# Side-chain substitutions in a minibinder against a DUF1810-domain-containing protein

The target is a DUF1810-domain-containing protein.

Target sequence: MSTTSPSSPADTHNLSRFLHAQDHNSTYRRALSEIRAGRKRSHWMWFVFPQLAGLSPSPSPTARFFAIRSLAEAEAYLSHPVLGARLREISTAVLREGRQAGSVGGLMGGEVDVDKLRSCMTLFKRVVDGKEGKGVEEGDRIFEEVLGRWFGGEEDRRTGEVLAERGEGR

Starting binder sequence: MSNELMVRVVVRDPDDDDPANAVILEFPLSEQTEQYKEVDKQPGVSVDLFRKGNPDKILASLN

Predicted starting complex, target first:
Amino acid sequence: MSTTSPSSPADTHNLSRFLHAQDHNSTYRRALSEIRAGRKRSHWMWFVFPQLAGLSPSPSPTARFFAIRSLAEAEAYLSHPVLGARLREISTAVLREGRQAGSVGGLMGGEVDVDKLRSCMTLFKRVVDGKEGKGVEEGDRIFEEVLGRWFGGEEDRRTGEVLAERGEGR
Amino acid sequence: MSNELMVRVVVRDPDDDDPANAVILEFPLSEQTEQYKEVDKQPGVSVDLFRKGNPDKILASLN
């Protein structure tokens, strides 16, 4: 009896906003297909590679709508049976397909989306780090691997600063 | 469930003139949460009610 029951936990983080955006017009499938073909070609970064809130003092409406508001929300995102699986899947595609594109900039279509990727990988690496080895799943290393492959192993500094300011993440 | 009430959220950035860049979410009204209501008050977000069987006819704005 492994089902979502009427008394299951409410979606306290409103993770459904990511599901609804990703499912509309098959946007997640298109995003994955673009990455596997070696080039991002349409707009989906904010809700496919979500970022921590507070990275910018003046976020756009889209950035604000999809910002992950806490490490607890990021943990819930990664544990979500659909959203977590999708994030691991597309991150794996990014790891592999950057070789064919010659650079992550070529894959992502520019510096802005490369920065979003780095921020997202940093956030979810921090979720995995917080597990301290407990409950680490096979696909959980992907975030660190992408940082290693495309960013010299360097995290997004601003993400770390915001987490520290909130007493989250180390 | 062709008569089911649905919500359409459209998120647009003010400096982006390309309508293809708007983010669209559609879901049953029964799934709307207080967290959606708070986000609905932000600039650049529109929230509309429609029937699943007649998606082009907006019944009301919810924000």
């Amino acid at each position: 009896m492994s089902t979502t029951s009427p008394s299951s936990p409410a979606d306290t983080h409103n993770l459904s906003r990511f599901l609804h955006a990703q499912d509309h017009n098959s946007t997640y499938r298109r995003a994955l297909s673009e990455i596997r073909a070696g080039r991002k070609r349409s707009h989906w970064m904010w809700f496919v590679f979500p970022q921590l809130a507070g990275l910018s003092p003046s976020p756009s409406p889209t950035a604000r709508f999809f910002a992950i508001r806490s490490l607890a929300e990021a943990e819930a995102y990664l544990s979500h049976p659909v959203l977590g699986a999708r994030l691991r899947e597309i991150s794996t595609a990014v790891l592999r397909e950057g070789r064919q594109a010659g650079s992550v900039g070529g894959l992502m279509g520019g510096e802005v989306d490369v920065d979003k990727l780095r921020s997202c990988m940093t956030l979810f690496k921090r979720v995995v780090d917080g597990k301290e080895g407990k409950g680490v799943e096979e696909g959980d290393r992907i975030f660190e691997e992408v940082l290693g492959r495309w960013f010299g192993g360097e995290e997004d500094r601003r993400t770390g600063e915001v987490l520290a300011e909130r007493g989250e993440g180390r | 469930m062709s008569n089911e009430l649905m919500v359409r959220v459209v998120v647009r950035d003010p400096d982006d003139d390309d309508p293809a860049n708007a983010v669209i979410l559609e879901f049953p009204l029964s799934e709307q949460t207080e967290q959606y209501k708070e986000v609905d008050k932000q600039p650049g977000v529109s929230v509309d009610l429609f029937r699943k069987g007649n998606p082009d006819k907006i019944l009301a704005s919810l924000n």

All structures and binding effects described here are model predictions, and experiments might show something different.

1. The first candidate carries Arg12→Lys, in a binder loop where the arginine only grazes target Pro61 and Thr62. Next to the parent, here the starting binder, this variant is predicted to bind equally well. Lysine grazes the same residues, and as another long, positively charged side chain it probably serves the loop in the same way. The parent is kept.

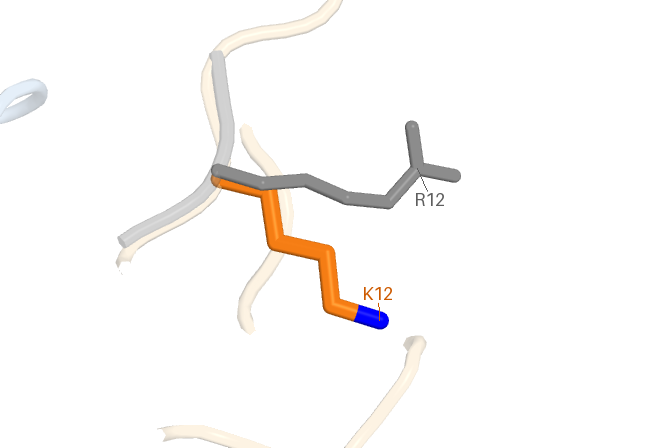
Arg12→Lys, with the old side chain in gray and the new one in orange; target residues, blue in these close-ups, are too distant to be drawn here. Each close-up shows one of several predicted models, with close polar atoms joined by dashes; the text goes by what most predictions agree on, which may be fewer bonds.

2. Glu31→Gln alters a loop residue that hydrogen-bonds to target His20. The Gln31 form is computed to perform on a par with the parent. The amide preserves the bond, which suggests that a negative charge is not needed here. Binder Gln35 loses its hydrogen bond to the backbone of target Thr12 at no apparent cost. The substitution is not retained.

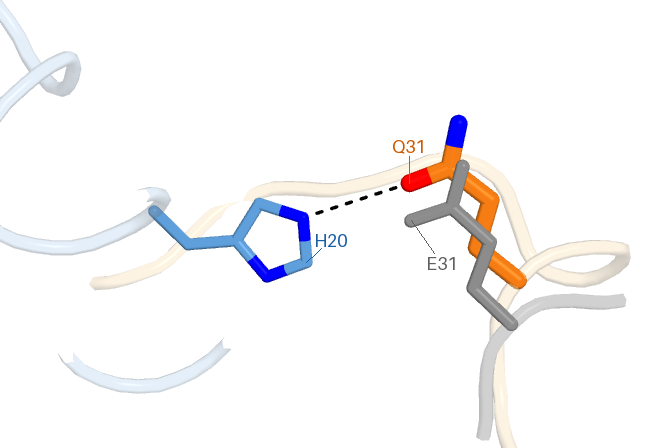
Glu31→Gln beside target His20.

3. Leu25→Met and Gln42→Trp are made together. Leu25, on the second strand, rests against target Arg17, His20, Ala21 and Phe65, while Gln42, in a loop, lies against target Arg64. The paired change seems to help predicted binding. Met25 keeps the leucine's partners and also reaches Phe66, and Trp42 touches Phe65 as well as Arg64. Binder Tyr36 and Val45 gain contact with target Ser16 and Phe65, respectively, although the hydrogen bonds from Glu31 to target His20 and from Tyr36 to the backbone of target Arg17 disappear. A flexible methionine and a broad indole ring plausibly cover the target's phenylalanines more fully, but their contributions cannot be separated. This candidate becomes the parent.

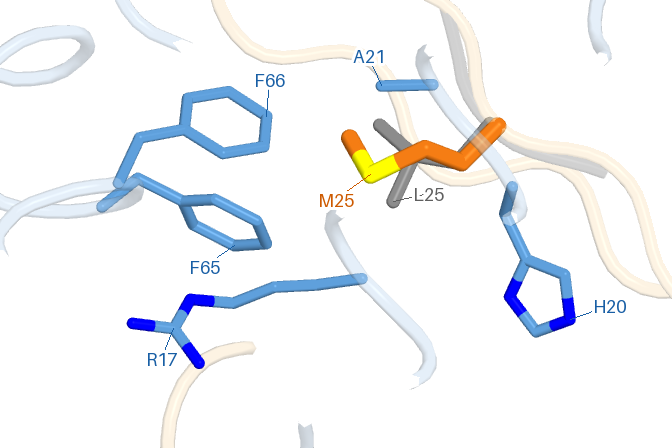
Leu25→Met among target Arg17, His20, Ala21, Phe65 and Phe66.

4. Val11→His replaces a first-strand residue that nestles against target Pro61, Thr62 and Phe65. The His11 form is expected to grip the target far less tightly. Histidine merely brushes Pro61 and Thr62 and no longer meets Phe65. Binder Val9 also loses Phe65, and Asp13 loses its hydrogen bonds to Thr62, though Trp42 picks up Pro61. The larger, more polar ring probably fits poorly in a space suited to valine and displaces its neighbors. The parent stands.

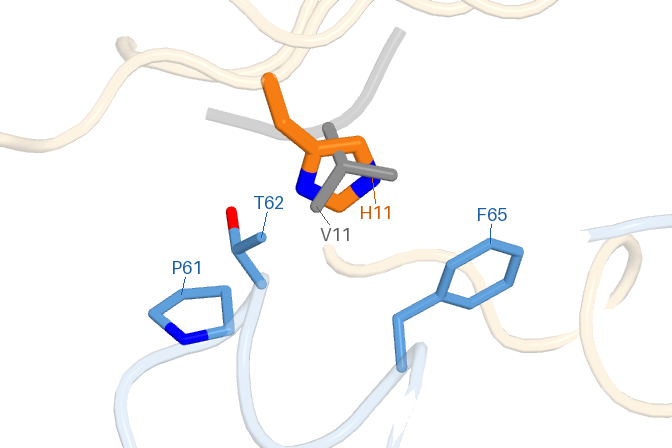
Val11→His with target Pro61, Thr62 and Phe65.

5. Val39→Phe enlarges a residue of the binder's first helix that touches target Phe65. Its predicted effect on binding is favorable. Phe39 retains that contact and extends to target Asn14 and Arg17. The ring likely fills space that valine leaves open, and an aromatic face suits both a neighboring phenylalanine and an arginine side chain. The substitution is carried forward.

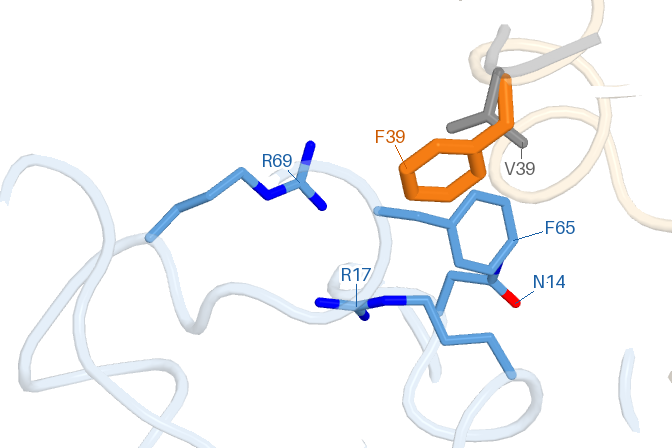
Val39→Phe with target Asn14, Arg17, Phe65 and Arg69.

6. Asp13→Tyr changes a loop residue that lies against target Pro61 and hydrogen-bonds to Ser60 and Thr62, including the threonine's backbone. Compared with the parent, the variant is predicted to bind far worse. It cannot be placed reliably on the target, so its contacts are unknown. A short carboxylate is well suited to accepting bonds from closely spaced hydroxyl and backbone NH groups, an arrangement that bulky tyrosine is unlikely to reproduce. Asp13 stays.

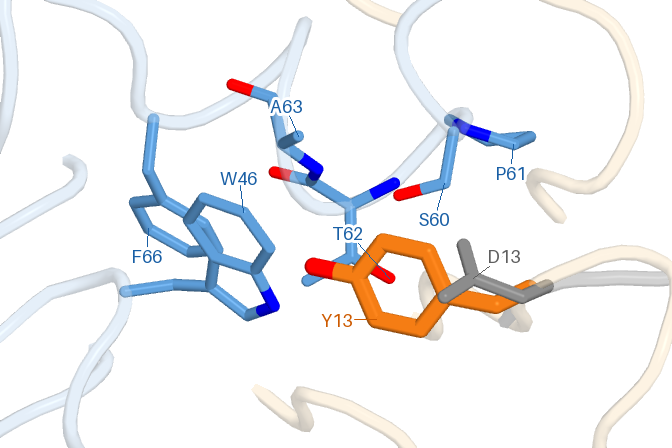
Asp13→Tyr, laid onto the parent's pose, with target Trp46, Ser60, Pro61, Thr62, Ala63 and Phe66.

7. Arg12→Phe returns to the loop position that skims target Pro61 and Thr62. The Phe12 form is modelled as performing far worse than the parent. Its own contacts remain marginal, but the adjacent Asp13 loses its hydrogen bonds to target Ser60 and Thr62. Since lysine is tolerated, a flexible, charged side chain here may help the loop hold the shape that positions Asp13. The candidate is discarded.

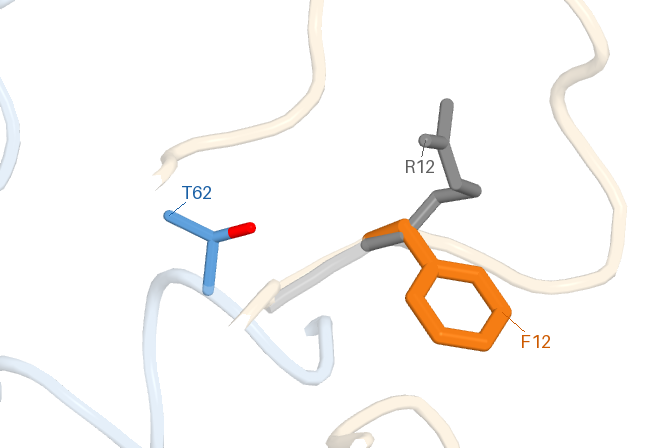
Arg12→Phe near target Thr62.

8. Val11→Leu is combined with the reversion Met25→Leu. Val11 contacts target Pro61, Thr62 and Phe65, and Met25 spans target Arg17, His20, Ala21, Phe65 and Phe66. Together the changes seem to hurt predicted binding severely. Leu11 touches Phe65 and Phe66 but leaves Pro61 and Thr62, while Leu25 gives up Phe66. Binder Val9, Gln35 and Tyr36 also lose contact with target Phe65, Thr12 and Ser16, respectively. As with histidine, extra bulk at position 11 may unsettle the fit, although the reversion could share the cost. Neither substitution is kept.

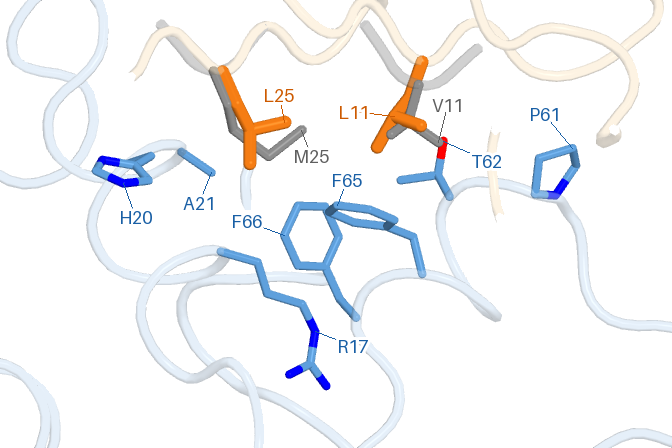
Val11→Leu and Met25→Leu with target Arg17, His20, Ala21, Pro61, Thr62, Phe65 and Phe66.

9. This candidate pairs Asn21→Gly with Gln35→Phe. Asn21, in a loop, touches and hydrogen-bonds to target His43, while Gln35, in the first helix, lies against target Thr12 and Asn14. The resulting binder is expected to hold the target much less tightly, and no dependable bound structure emerges. Glycine removes the asparagine's amide and may loosen the loop, while phenylalanine brings a nonpolar ring to a polar patch. Either could be responsible. The parent is unchanged.

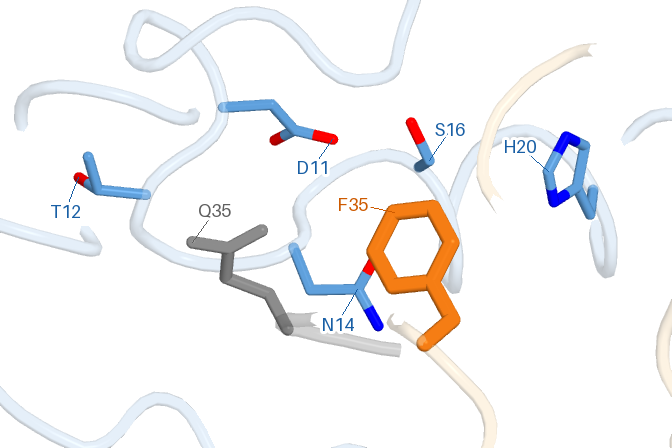
Gln35→Phe, laid onto the parent's pose, with target Asp11, Thr12, Asn14, Ser16 and His20.

10. Asp40→Tyr alters a first-helix residue that has no consistent contact with the target. When its effect on binding is computed, the verdict is favorable. Tyr40 makes no lasting contact either, but the neighboring Phe39 now reaches target Arg69, while Gln35 slips away from target Asn14. The contacts do not clearly explain the gain, which may come from a change in how the helix sits. This candidate is the new parent.

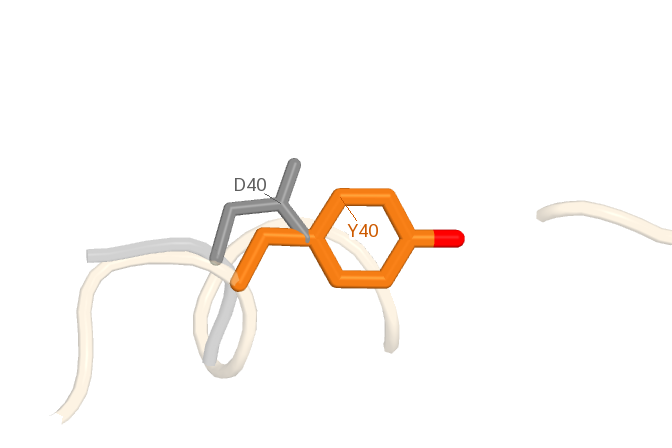
Asp40→Tyr, with no target residue near enough to be drawn.

11. Tyr36→Arg replaces a first-helix ring that lies across target Asn14, Ser16, Arg17 and His20 and hydrogen-bonds to the histidine. Relative to the parent, the variant is predicted to bind worse. Arg36 keeps Asn14 and forms a hydrogen bond to Ser16, but loses Arg17 and His20. The new bond apparently cannot replace the ring's broad coverage, and a positive charge near target Arg17 may add to the penalty. Tyr36 is retained.

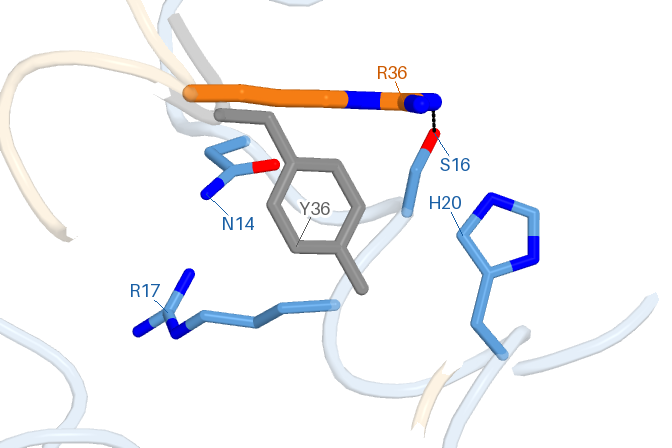
Tyr36→Arg with target Asn14, Ser16, Arg17 and His20.

12. Val23→Trp and Ile24→Ser both fall on the second strand, where Val23 sits against target Phe47 and Phe66, and Ile24 against target His24. In the predictions, this form performs worse than the parent. Trp23 adds target Ala21 to the valine's contacts, whereas Ser24 hardly reaches the histidine. Binder Met25 now touches target His24, the backbone of Glu26 hydrogen-bonds to it, and Glu31 regains its bond to target His20. However, Asp13 loses its bonds to target Ser60 and Thr62. The binder may shift at the expense of that anchor, though which substitution drives this is unresolved. Both are dropped.

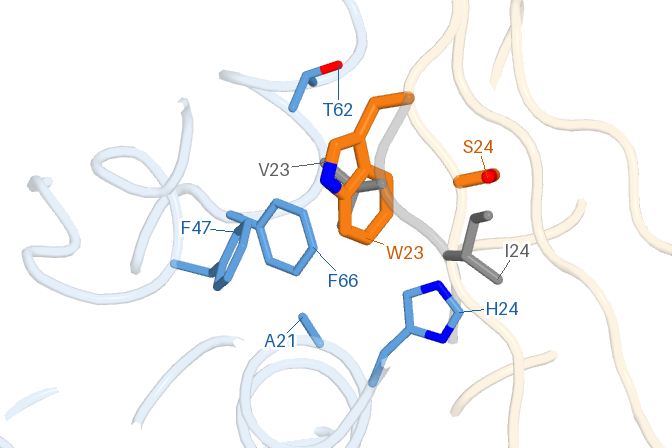
Val23→Trp and Ile24→Ser with target Ala21, His24, Phe47, Thr62 and Phe66.

13. Arg12→His accompanies Met25→Ile. Arg12 lies at the fringe of target Pro61 and Thr62, while Met25 reaches from target Arg17, His20 and Ala21 to Phe65 and Phe66. The combination appears to harm predicted binding greatly. His12 remains peripheral, Ile25 loses Arg17 and Phe66, and binder Asp13 loses its bond to target Ser60. Isoleucine probably lacks methionine's reach, and a ring at position 12 may again disturb the loop, but the effects are not isolated. The parent is kept.

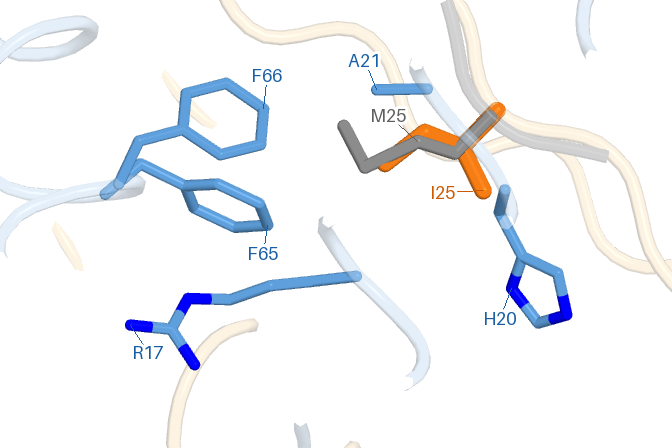
Met25→Ile with target Arg17, His20, Ala21, Phe65 and Phe66.

14. Glu26→Ala shortens a second-strand residue that leans on target His24. The Ala26 form is expected to grip the target about as tightly as the parent. Alanine gives up that contact and only brushes target His20, suggesting that the glutamate contributes little. The substitution is not adopted.

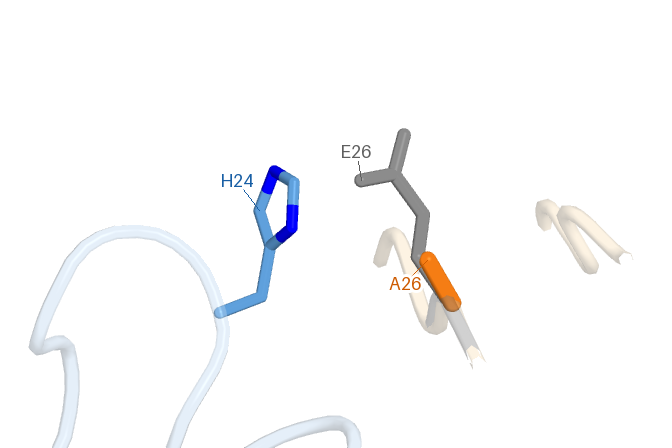
Glu26→Ala beside target His24.

15. Thr33→Ser removes a methyl group from a loop residue in glancing contact with target Asn14. The computed effect on binding is neutral. Serine makes the same faint contact, so the methyl group is probably dispensable. The parent remains in place.

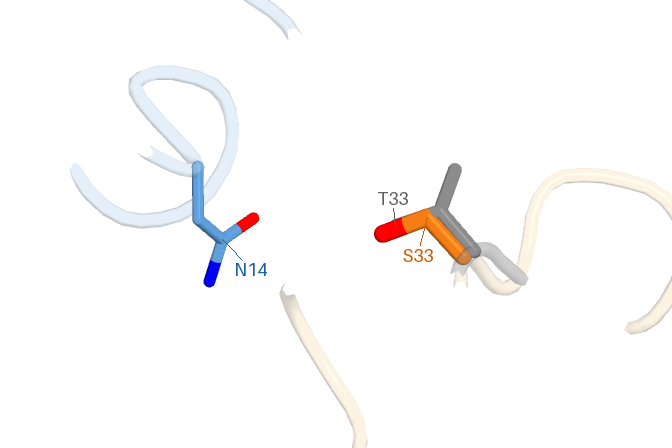
Thr33→Ser near target Asn14.

16. Val11→Gly is made with Arg12→Ala. Val11 fits against target Pro61, Thr62 and Phe65, while Arg12 only skirts the proline and threonine. Beside the parent, this variant is predicted to bind far worse, and its position on the target is uncertain. Glycine removes a nonpolar contact and tends to destabilize strands, while alanine may deprive the Asp13 loop of support. Their separate effects are unknown, and neither is carried forward.

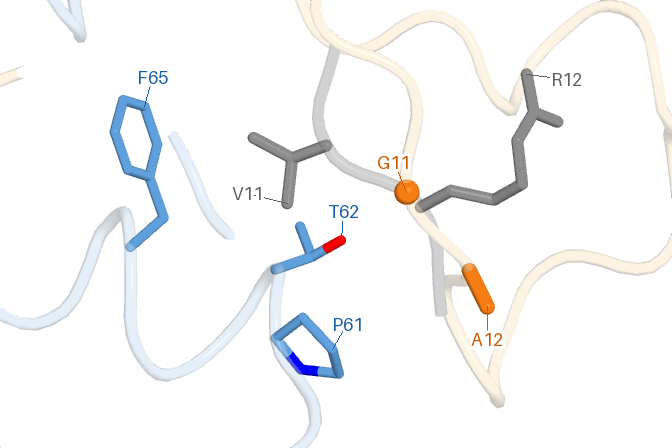
Val11→Gly and Arg12→Ala with target Pro61, Thr62 and Phe65.

The best design overall is candidate 10, which combines Leu25→Met, Val39→Phe, Asp40→Tyr and Gln42→Trp. It is predicted to bind far better than the starting binder, and its interface is modelled with confidence.

Final binder sequence: MSNELMVRVVVRDPDDDDPANAVIMEFPLSEQTEQYKEFYKWPGVSVDLFRKGNPDKILASLN

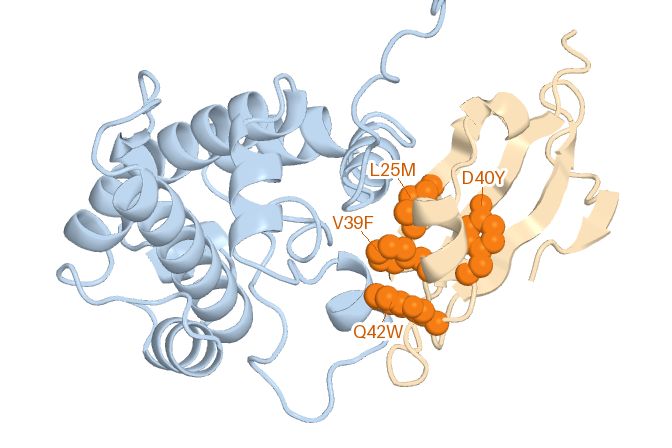
The final complex, with the target in pale blue, the binder in pale orange and the side chains that differ from the start as orange spheres.

For this target, the predictions favor broad nonpolar coverage of Phe65 and its surroundings. Binder Val9, Val11, Met25, Phe39, Trp42 and Val45 all meet that ring, while Val23 covers target Phe47 and Phe66. Compact valine is preferred at position 11 and an aromatic ring at 39. Flexible methionine at 25 and tryptophan at 42 are favored as a pair. Tyrosine suits position 36, across target Asn14, Ser16, Arg17 and His20, and also position 40, where its benefit seems indirect.

The predictions also favor a short polar anchor, with Asp13 bonded to target Ser60 and Thr62 and a long, positive side chain beside it at 12. Binder Asn21, bonded to target His43, and Gln35 are prudent to keep, although they are changed only together. Positions 26, 31 and 33 tolerate the modest substitutions tried. The changes to avoid are enlarging or removing the side chain at 11, placing rings at 12 or 13, putting arginine at 36, and adding contacts elsewhere at the cost of the Asp13 hydrogen bonds.